Side-chain replacements in a minibinder for trafficking protein particle complex subunit 2-like protein

The target, a protein from fabids, has this sequence: MIVCVAVVGHQNNPLYIQSFTEADDALKLHHIVHCSLDVVDERVNNPKKSGPMLNETFLGLLYPIENYKVYGYLTNTKVKFILVTTDLDVKDADVRNFFRRFHAAYVDAVSNPFHVPGKKITSRTFAERVSTIVKSFGFSSAG

The starting binder, 87 residues long, is: SKLRRKIKVILEIIQSLVKKLFKKYGVNLTKIFKKLKKKLKKNEDNEEEAIKIIKKAEKKMFKRLKKKKERKLLKRYKYFIEYILEV

A model of the two together, with the target as the first chain:
Amino acid sequence: MIVCVAVVGHQNNPLYIQSFTEADDALKLHHIVHCSLDVVDERVNNPKKSGPMLNETFLGLLYPIENYKVYGYLTNTKVKFILVTTDLDVKDADVRNFFRRFHAAYVDAVSNPFHVPGKKITSRTFAERVSTIVKSFGFSSAG
Amino acid sequence: SKLRRKIKVILEIIQSLVKKLFKKYGVNLTKIFKKLKKKLKKNEDNEEEAIKIIKKAEKKMFKRLKKKKERKLLKRYKYFIEYILEV
């Protein structure tokens, strides 16, 4: 189950954070996203990992914390996507498919001529697409 | 409260910053953090005042940080605090 998704700019500035918990943990997930940036920066600055092409884009599991798993994706423009899940048996293929769809939604949102590069994403269409992608992930993975 | 929950998370974020600045650069901001925590607890029901208190504390921390790397780290934390306040 996806509990949070985020877009973080090149300068580590949050551009979009959406939690899918109405619970007391929604704001805690913002902090978890922030902490994940240290792991992303470490992996970007230490490129001796295996798999040259795919690993530069899909970062995989960044770290587990409490009942959450945190996954990362890096665009060619150094924008970061963060995905936070609760499920222990999340398949890498499902996470990769999520990021592919999420990246497409992001590109559409920032291609709008009224969007200011490097600023927060305020598109309602983007938020709706993200919600749809998140719902299809839980349906596909959990049954 | 929504504001009280934001304050709790923001204090956790700032505490993390204070610890990291001490570990990496030997900068001690504990006094500023303690004053911030006390002032925010007195203003848990006033969002405008809470924002002013947070921004004032950030300014004080910035003045104490002499090096570019220290100020860059504060800026990263400041971005997330500001985002949380707008949620």

The site centres on a target helix bearing Asp24, Leu27, His30, His31, Val33, His34, Leu37 and Asp38, flanked by Asn12 to Ile17 and by Lys120. The binder meets it with its first and fourth helices. All structures here are computed, and every change in binding reflects a model's rating of the predicted interface, with nothing measured. Each mutant is made from the incumbent, the best design so far, and compared with it.

What happens on changing binder phenylalanine 80 to tryptophan? Phe80 sits in the fourth helix, against the target's Pro14, Ile17, Val33, His34 and Leu37. The replacement is predicted to strengthen binding and is carried forward. Trp80 keeps those neighbours, reaches target Val8 and hydrogen-bonds to the backbone of Asn12, though binder Tyr79 leaves Pro14. The larger ring probably fills this mostly nonpolar pocket better while adding a hydrogen-bond donor.

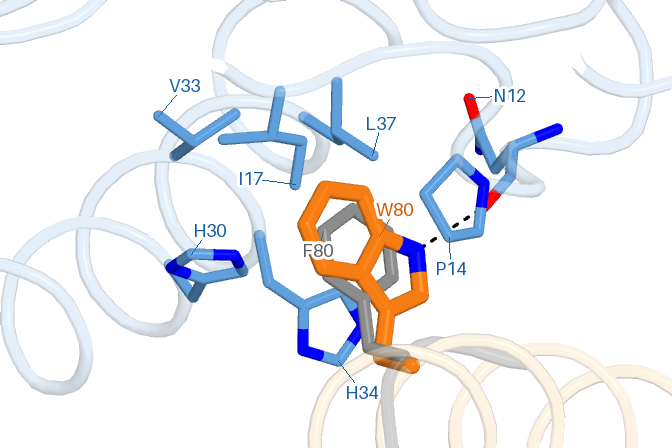
Phenylalanine 80 to tryptophan near target Asn12, Pro14 and His34, with the old side chain gray, the new one orange and target residues blue. Dashes in these pictures mark polar contacts in a single prediction; the discussion ignores those that don't recur across predictions.

Does changing arginine 5 to lysine matter? This first-helix arginine forms a salt bridge with target Asp24. Predicted binding is about the same, so the incumbent stays. Lysine makes the same bridge, as expected of another long, positive side chain.

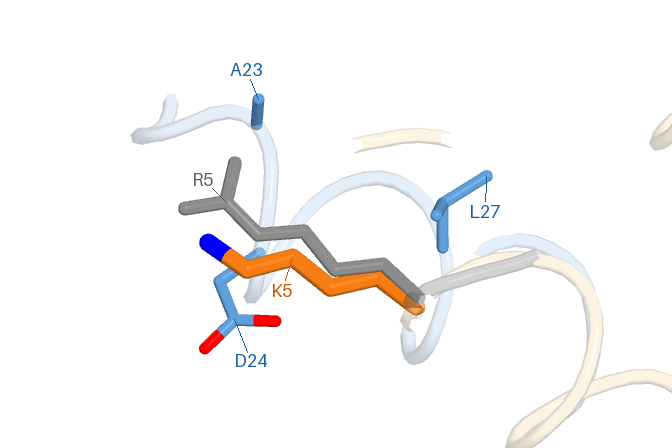
Arginine 5 to lysine, beside target Ala23, Asp24 and Leu27.

How does the binder fare with valine 9 to leucine and arginine 76 to leucine? Val9, in the first helix, rests on target Leu27. Arg76, in the fourth, touches Asn12, hydrogen-bonds to His34 and pairs with Asp38. The result is a large predicted loss, and both are dropped. The model cannot place this binder reliably, and neither replacement can be singled out.

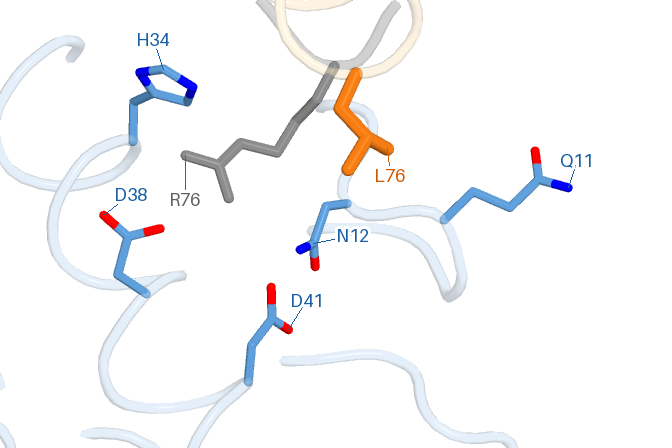
Arginine 76 to leucine, with target Asn12, His34 and Asp38.

What about arginine 76 to alanine, which removes the side chain bonded to target His34 and Asp38? The mutant scores about level with the incumbent and is not kept. Ala76 touches target Asn13, and the first helix gains contacts with His31 and His34, while binder Tyr83 loses its hydrogen bond to Ile17 and its contact with His30. These shifts may offset one another, and the arginine's bonds appear dispensable.

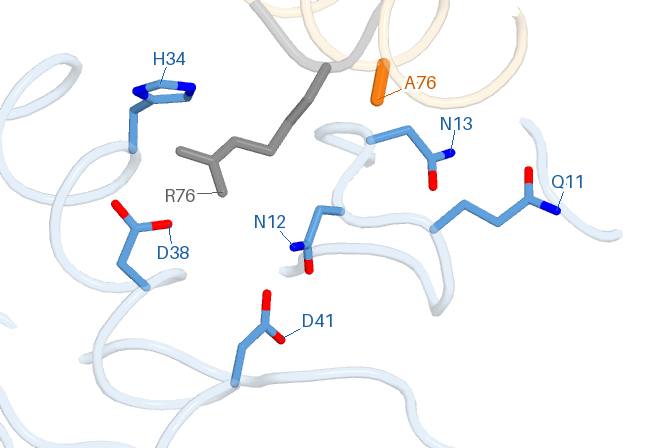
Arginine 76 to alanine, with target Asn13, His34 and Asp38.

And arginine 76 to lysine, which keeps the positive charge facing target Asp38? By the model, this mutant is far less likely to bind, and it is discarded. Lys76 bridges to target Asp41 instead, leaving Asn12, His34 and Asp38. The new pairing might favor a poorer arrangement, but lost bonds alone cannot explain the result, since alanine gives them up too.

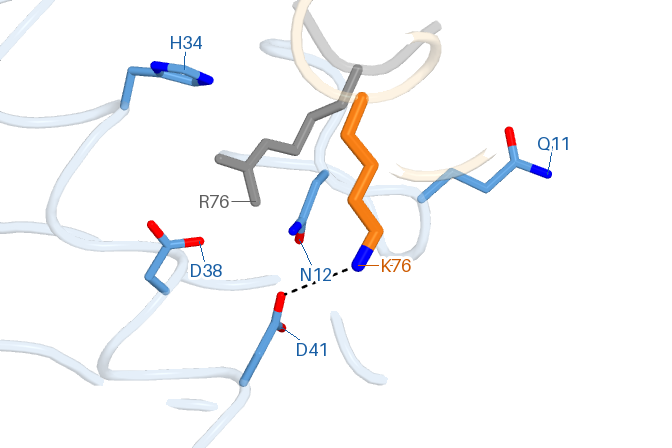
Arginine 76 to lysine, with target His34, Asp38 and Asp41.

What comes of combining isoleucine 54 to threonine, lysine 67 to serine, tryptophan 80 to phenylalanine and tyrosine 83 to tryptophan? Ile54, in the third helix, and Lys67, in a loop, have no lasting target contact. Trp80 fills the pocket, and nearby Tyr83 lies against target Pro14, Ile17, His30 and Lys120, hydrogen-bonding to Ile17's backbone. Predicted binding is weaker, so the incumbent stands. Trp83 hydrogen-bonds to His30 instead, and Phe80 loses Val8 and the Asn12 bond. Undoing the earlier gain at 80 is a plausible cause, though it is not isolated.

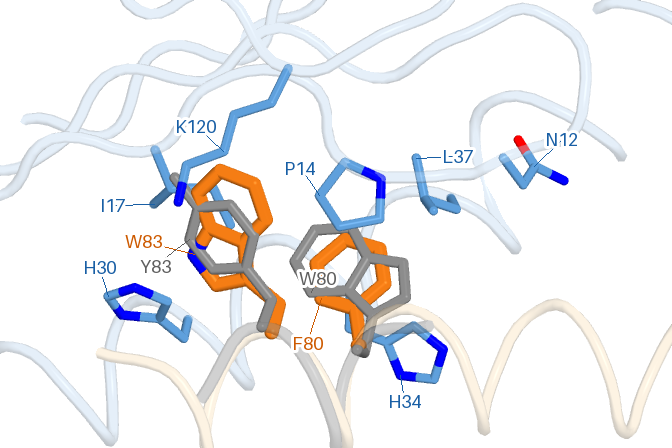
Tryptophan 80 to phenylalanine and tyrosine 83 to tryptophan, with target Pro14, Ile17, His30 and Lys120.

Where do valine 9 to glutamine and tryptophan 80 to glutamate lead? Val9 touches target Leu27, and Trp80 lies among Pro14, Ile17, Val33 and Leu37. The mutant scores far below the incumbent and is set aside. No dependable bound arrangement emerges. Both replacements put polar groups against nonpolar surface, so either could contribute.

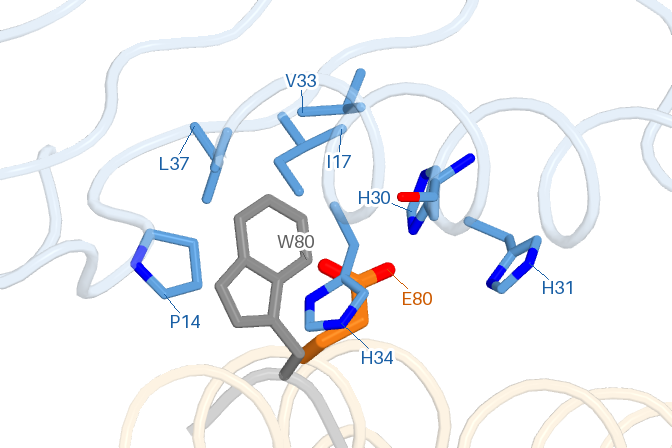
Tryptophan 80 to glutamate, with target Pro14, Ile17, Val33 and Leu37.

What is the effect of tyrosine 77 to leucine with tryptophan 80 to tyrosine? Both original rings, in the fourth helix, lean on target His34. The pair is predicted to weaken binding sharply and is not retained. The binder's position becomes uncertain, leaving no contacts to interpret, although smaller side chains could cover His34 and the pocket less well.

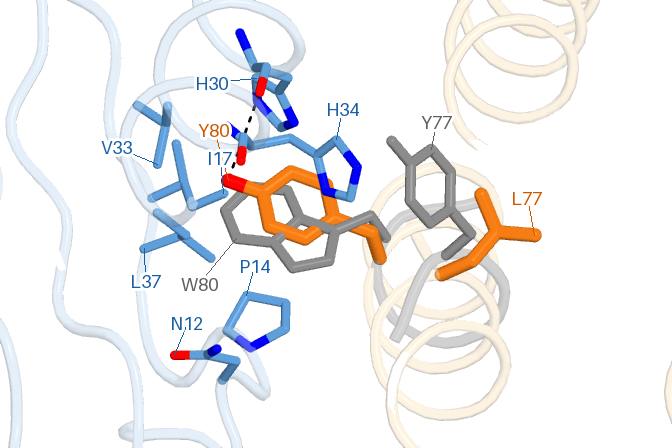
Tryptophan 80 to tyrosine and tyrosine 77 to leucine, with target Pro14, His34 and Leu37.

How does tryptophan 80 to glutamate do alone, in the pocket between target Pro14 and Leu37? It brings a large predicted loss and is rejected. Again the model settles on no placement, so this replacement suffices without Gln9. Burying a negative charge among nonpolar groups is probably costly, as is losing the ring.

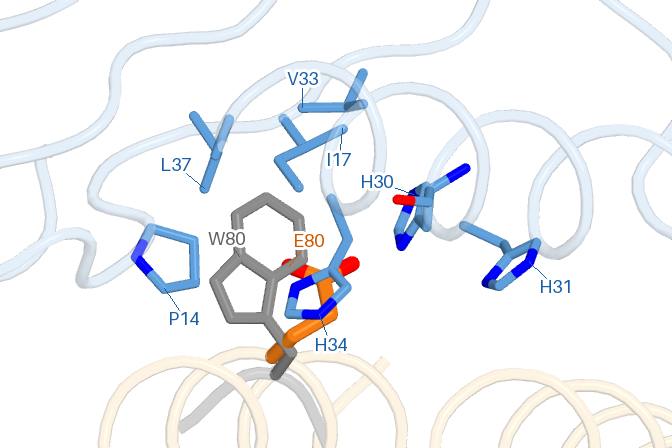
Tryptophan 80 to glutamate, with target Ile17, His30, His34 and Leu37.

What if the replacement is uncharged, tryptophan 80 to threonine, at that same pocket? Predicted binding is much weaker, and Trp80 stays. With no trustworthy complex to inspect, the likely reason is size: threonine is too short to span the space from target Ile17 to Leu37.

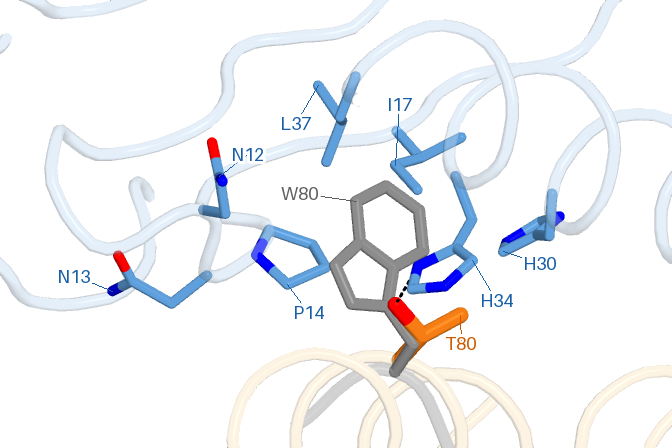
Tryptophan 80 to threonine, with target Pro14, Ile17 and Leu37.

What follows from arginine 5 to methionine and tyrosine 77 to histidine? Arg5 pairs with target Asp24, and Tyr77 rests on His34. The model sees little change, and the incumbent remains. Met5 still touches Asp24 without a salt bridge, and His77 still meets His34. The bridge seems optional, and a smaller ring appears adequate at 77.

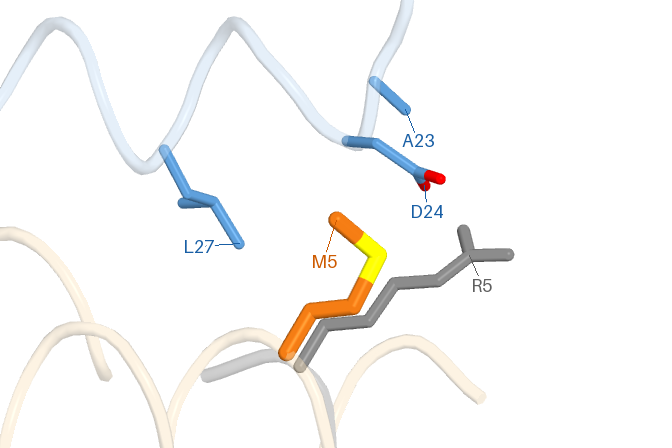
Arginine 5 to methionine, with target Ala23, Asp24 and Leu27.

How does the pocket take tryptophan 80 to tyrosine alone, one aromatic ring for another beside target Val33 and Leu37? The mutant scores far below the incumbent and is dropped. Tyr80 hydrogen-bonds to the backbone of His30 and loses Val8, Asn12, Val33 and Leu37. Binder Arg76 also loses its His34 bond, and Ile84 leaves His30. Since phenylalanine does reach Val33 and Leu37, the hydroxyl probably draws the ring out of position.

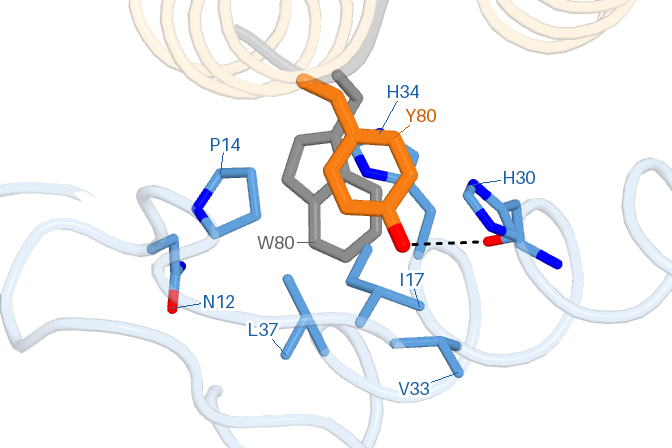
Tryptophan 80 to tyrosine, with target His30, Val33 and Leu37.

What does arginine 5 to tyrosine do in place of the salt bridge to target Asp24? It is predicted to weaken binding, so Arg5 stays. Tyr5 touches Asp24 and Leu27 and hydrogen-bonds to Asp24's backbone, and binder Ile84 gains Leu27. These contacts do not explain the loss. As methionine is tolerated, a rigid ring may simply fit less well than a flexible chain.

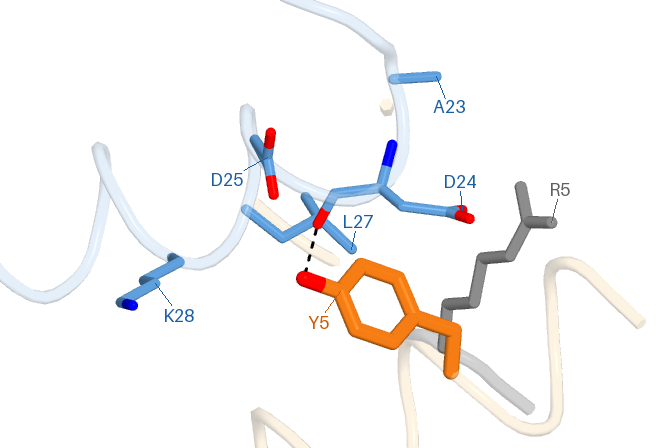
Arginine 5 to tyrosine, with target Asp24, Leu27 and Lys28.

What about lysine 2 to phenylalanine, at the start of the first helix, where the lysine makes no persistent target contact? This is a predicted gain, and the mutant becomes the incumbent. Phe2 settles against target Ala23 and Leu27, probably extending the interface over nonpolar surface that suits a ring better than a charge.

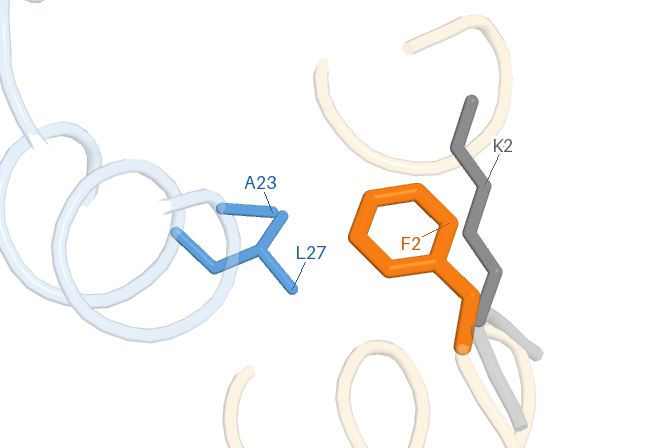
Lysine 2 to phenylalanine, with target Ala23 and Leu27.

How do arginine 5 to isoleucine, lysine 20 to asparagine, arginine 76 to glutamine and tryptophan 80 to serine fare together? Arg5 pairs with target Asp24, first-helix Lys20 and Arg76 both pair with Asp38, and Trp80 occupies the pocket. By the model, the mutant is far less likely to bind, and it is abandoned. It has no reliable docking position. Ser80 is a suspect, given the threonine result, but the lost salt bridges may also matter.

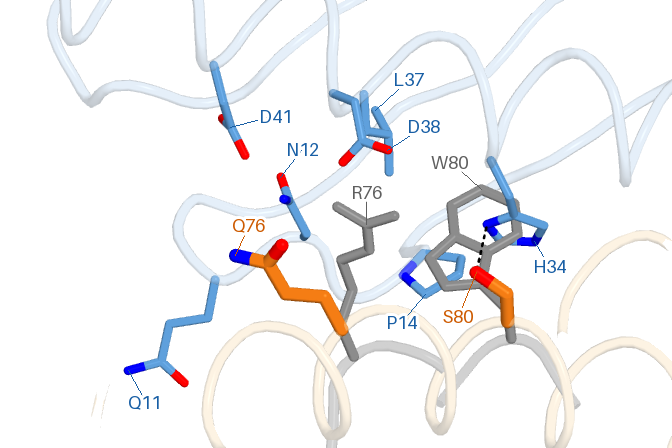
Tryptophan 80 to serine and arginine 76 to glutamine, with target Pro14, His34, Leu37 and Asp38.

What happens with valine 9 to isoleucine and serine 16 to glutamate, both in the first helix? Val9 rests on target Leu27, while Ser16 only grazes His31. Predicted binding is stronger, and both are carried forward. Glu16 lies against His31 and hydrogen-bonds to it, whereas Ile9 just brushes Leu27 and His31. Glutamate's longer reach is a plausible explanation, but neither replacement is tested alone.

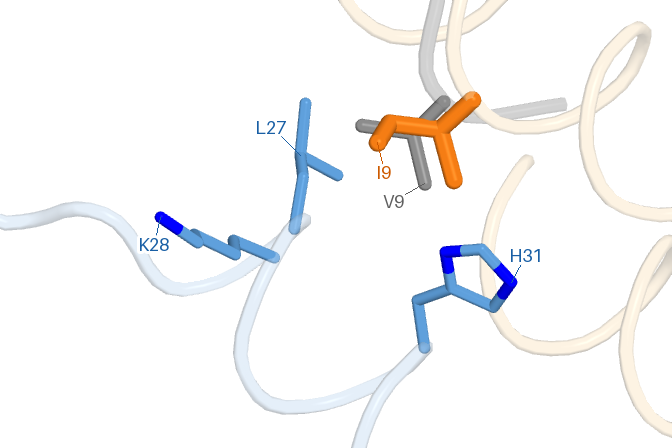
Valine 9 to isoleucine, with target Leu27, Lys28 and His31.

What results from phenylalanine 2 to histidine, isoleucine 13 to proline, glutamate 16 to leucine and arginine 76 to isoleucine? Phe2 touches target Leu27, Ile13 and Glu16 meet His31, and Arg76 bonds to His34 and Asp38. The set is predicted to weaken binding greatly and is discarded. The model finds no convincing complex. Proline could disrupt the first helix, and leucine cannot keep the His31 hydrogen bond, but the cause is unresolved.

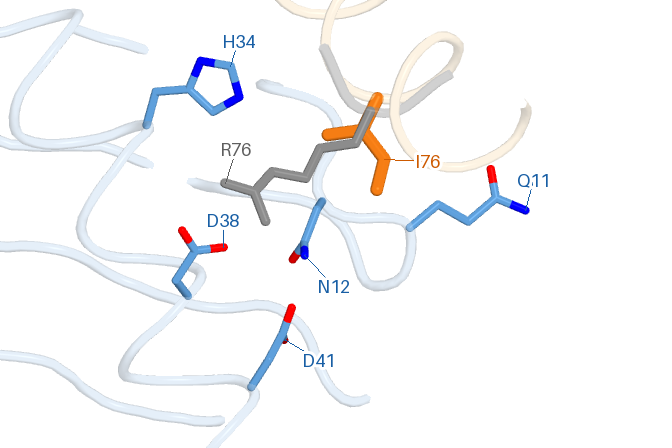
Arginine 76 to isoleucine, with target Asn12, His34 and Asp38.

What about arginine 76 to glutamate, tyrosine 79 to isoleucine, tyrosine 83 to tryptophan and valine 87 to glutamine? Arg76 bonds to target His34 and Asp38, Tyr79 touches Asn13, Tyr83 bonds to Ile17's backbone, and the terminal Val87 meets Leu27 and His30. The mutant scores above the incumbent and takes its place. Glu76 hydrogen-bonds to His34 without the Asp38 bridge, Ile79 adds Pro14, and Gln87 keeps valine's neighbours. Trp83 adds Tyr16 and moves its hydrogen bond to His30. Elsewhere, binder Ile9 sits more closely on Leu27 and His31, Glu12 bonds to His31, and Ile84 leaves His30. Fuller coverage around Pro14 and the histidines may help, but the credit belongs to the group.

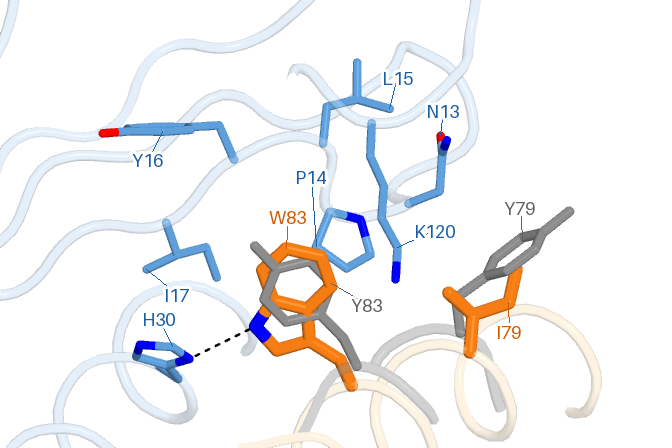
Tyrosine 83 to tryptophan and tyrosine 79 to isoleucine, with target Asn13, Pro14, Tyr16 and His30.

How does the design respond to arginine 5 to glutamate, lysine 6 to leucine, glutamate 76 to arginine and tyrosine 77 to histidine? Arg5 pairs with target Asp24, Lys6 skims Leu27, and Glu76 and Tyr77 meet His34. The outcome is a large predicted loss, and the incumbent holds. Glu5 and Leu6 touch Leu27, Arg76 regains Asp38, and His77 stays on His34. However, binder Glu12 and Trp83 lose their histidine hydrogen bonds, and Ile79 leaves Asn13. Repulsion between Glu5 and Asp24 is a possible cause, though not an isolated one.

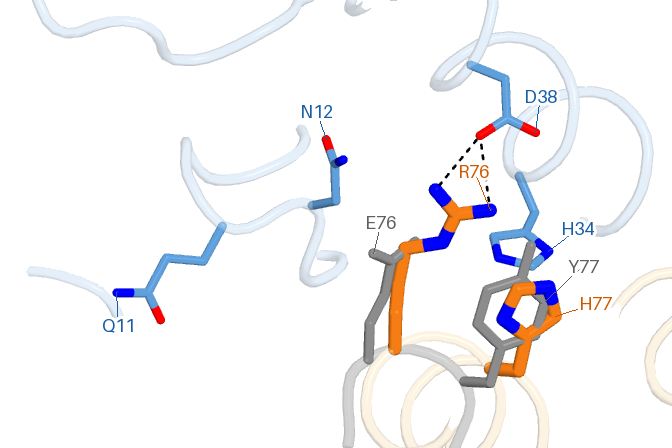
Glutamate 76 to arginine and tyrosine 77 to histidine, with target Asn12, His34 and Asp38.

The best design overall carries Phe2, Ile9, Glu16, Glu76, Ile79, Trp80, Trp83 and Gln87. It scores far above the starting binder, and the model is confident in its interface. Its sequence is: SFLRRKIKIILEIIQELVKKLFKKYGVNLTKIFKKLKKKLKKNEDNEEEAIKIIKKAEKKMFKRLKKKKERKLLKEYKIWIEWILEQ

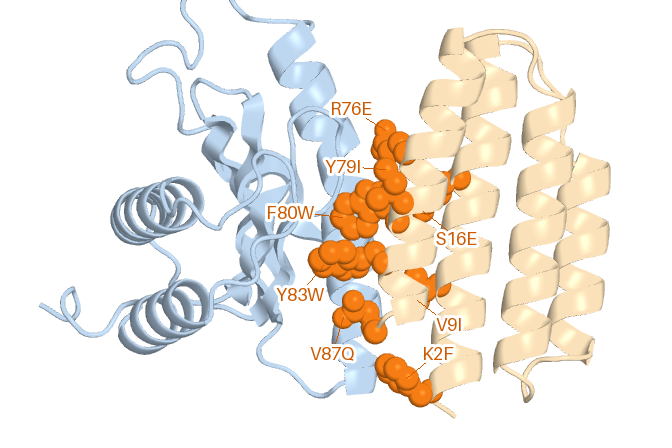
The whole final complex, with the target pale blue, the binder pale orange and side chains that differ from the start as orange spheres.

Against this target, the predictions most clearly favor tryptophan at binder position 80, filling the pocket of target Val8, Pro14, Ile17, Val33, His34 and Leu37 and bonding to Asn12's backbone. They also favor a nonpolar ring at 2, over Ala23 and Leu27. With support only from combined replacements, they favor isoleucine at 9 and 79, tryptophan at 83, and hydrogen-bond partners for the target's histidines, such as glutamate at 16 and 76. Binder Lys20 and Glu86 keep salt bridges to Asp38 and Lys120, though neither is tested alone.

Position 5 appears to suit a long, flexible side chain, positive or neutral, and position 77 a ring against His34. The predictions argue against glutamate, threonine or tyrosine at 80, lysine at 76 and tyrosine at 5, and less certainly against a negative charge facing Asp24 or a proline within the first helix.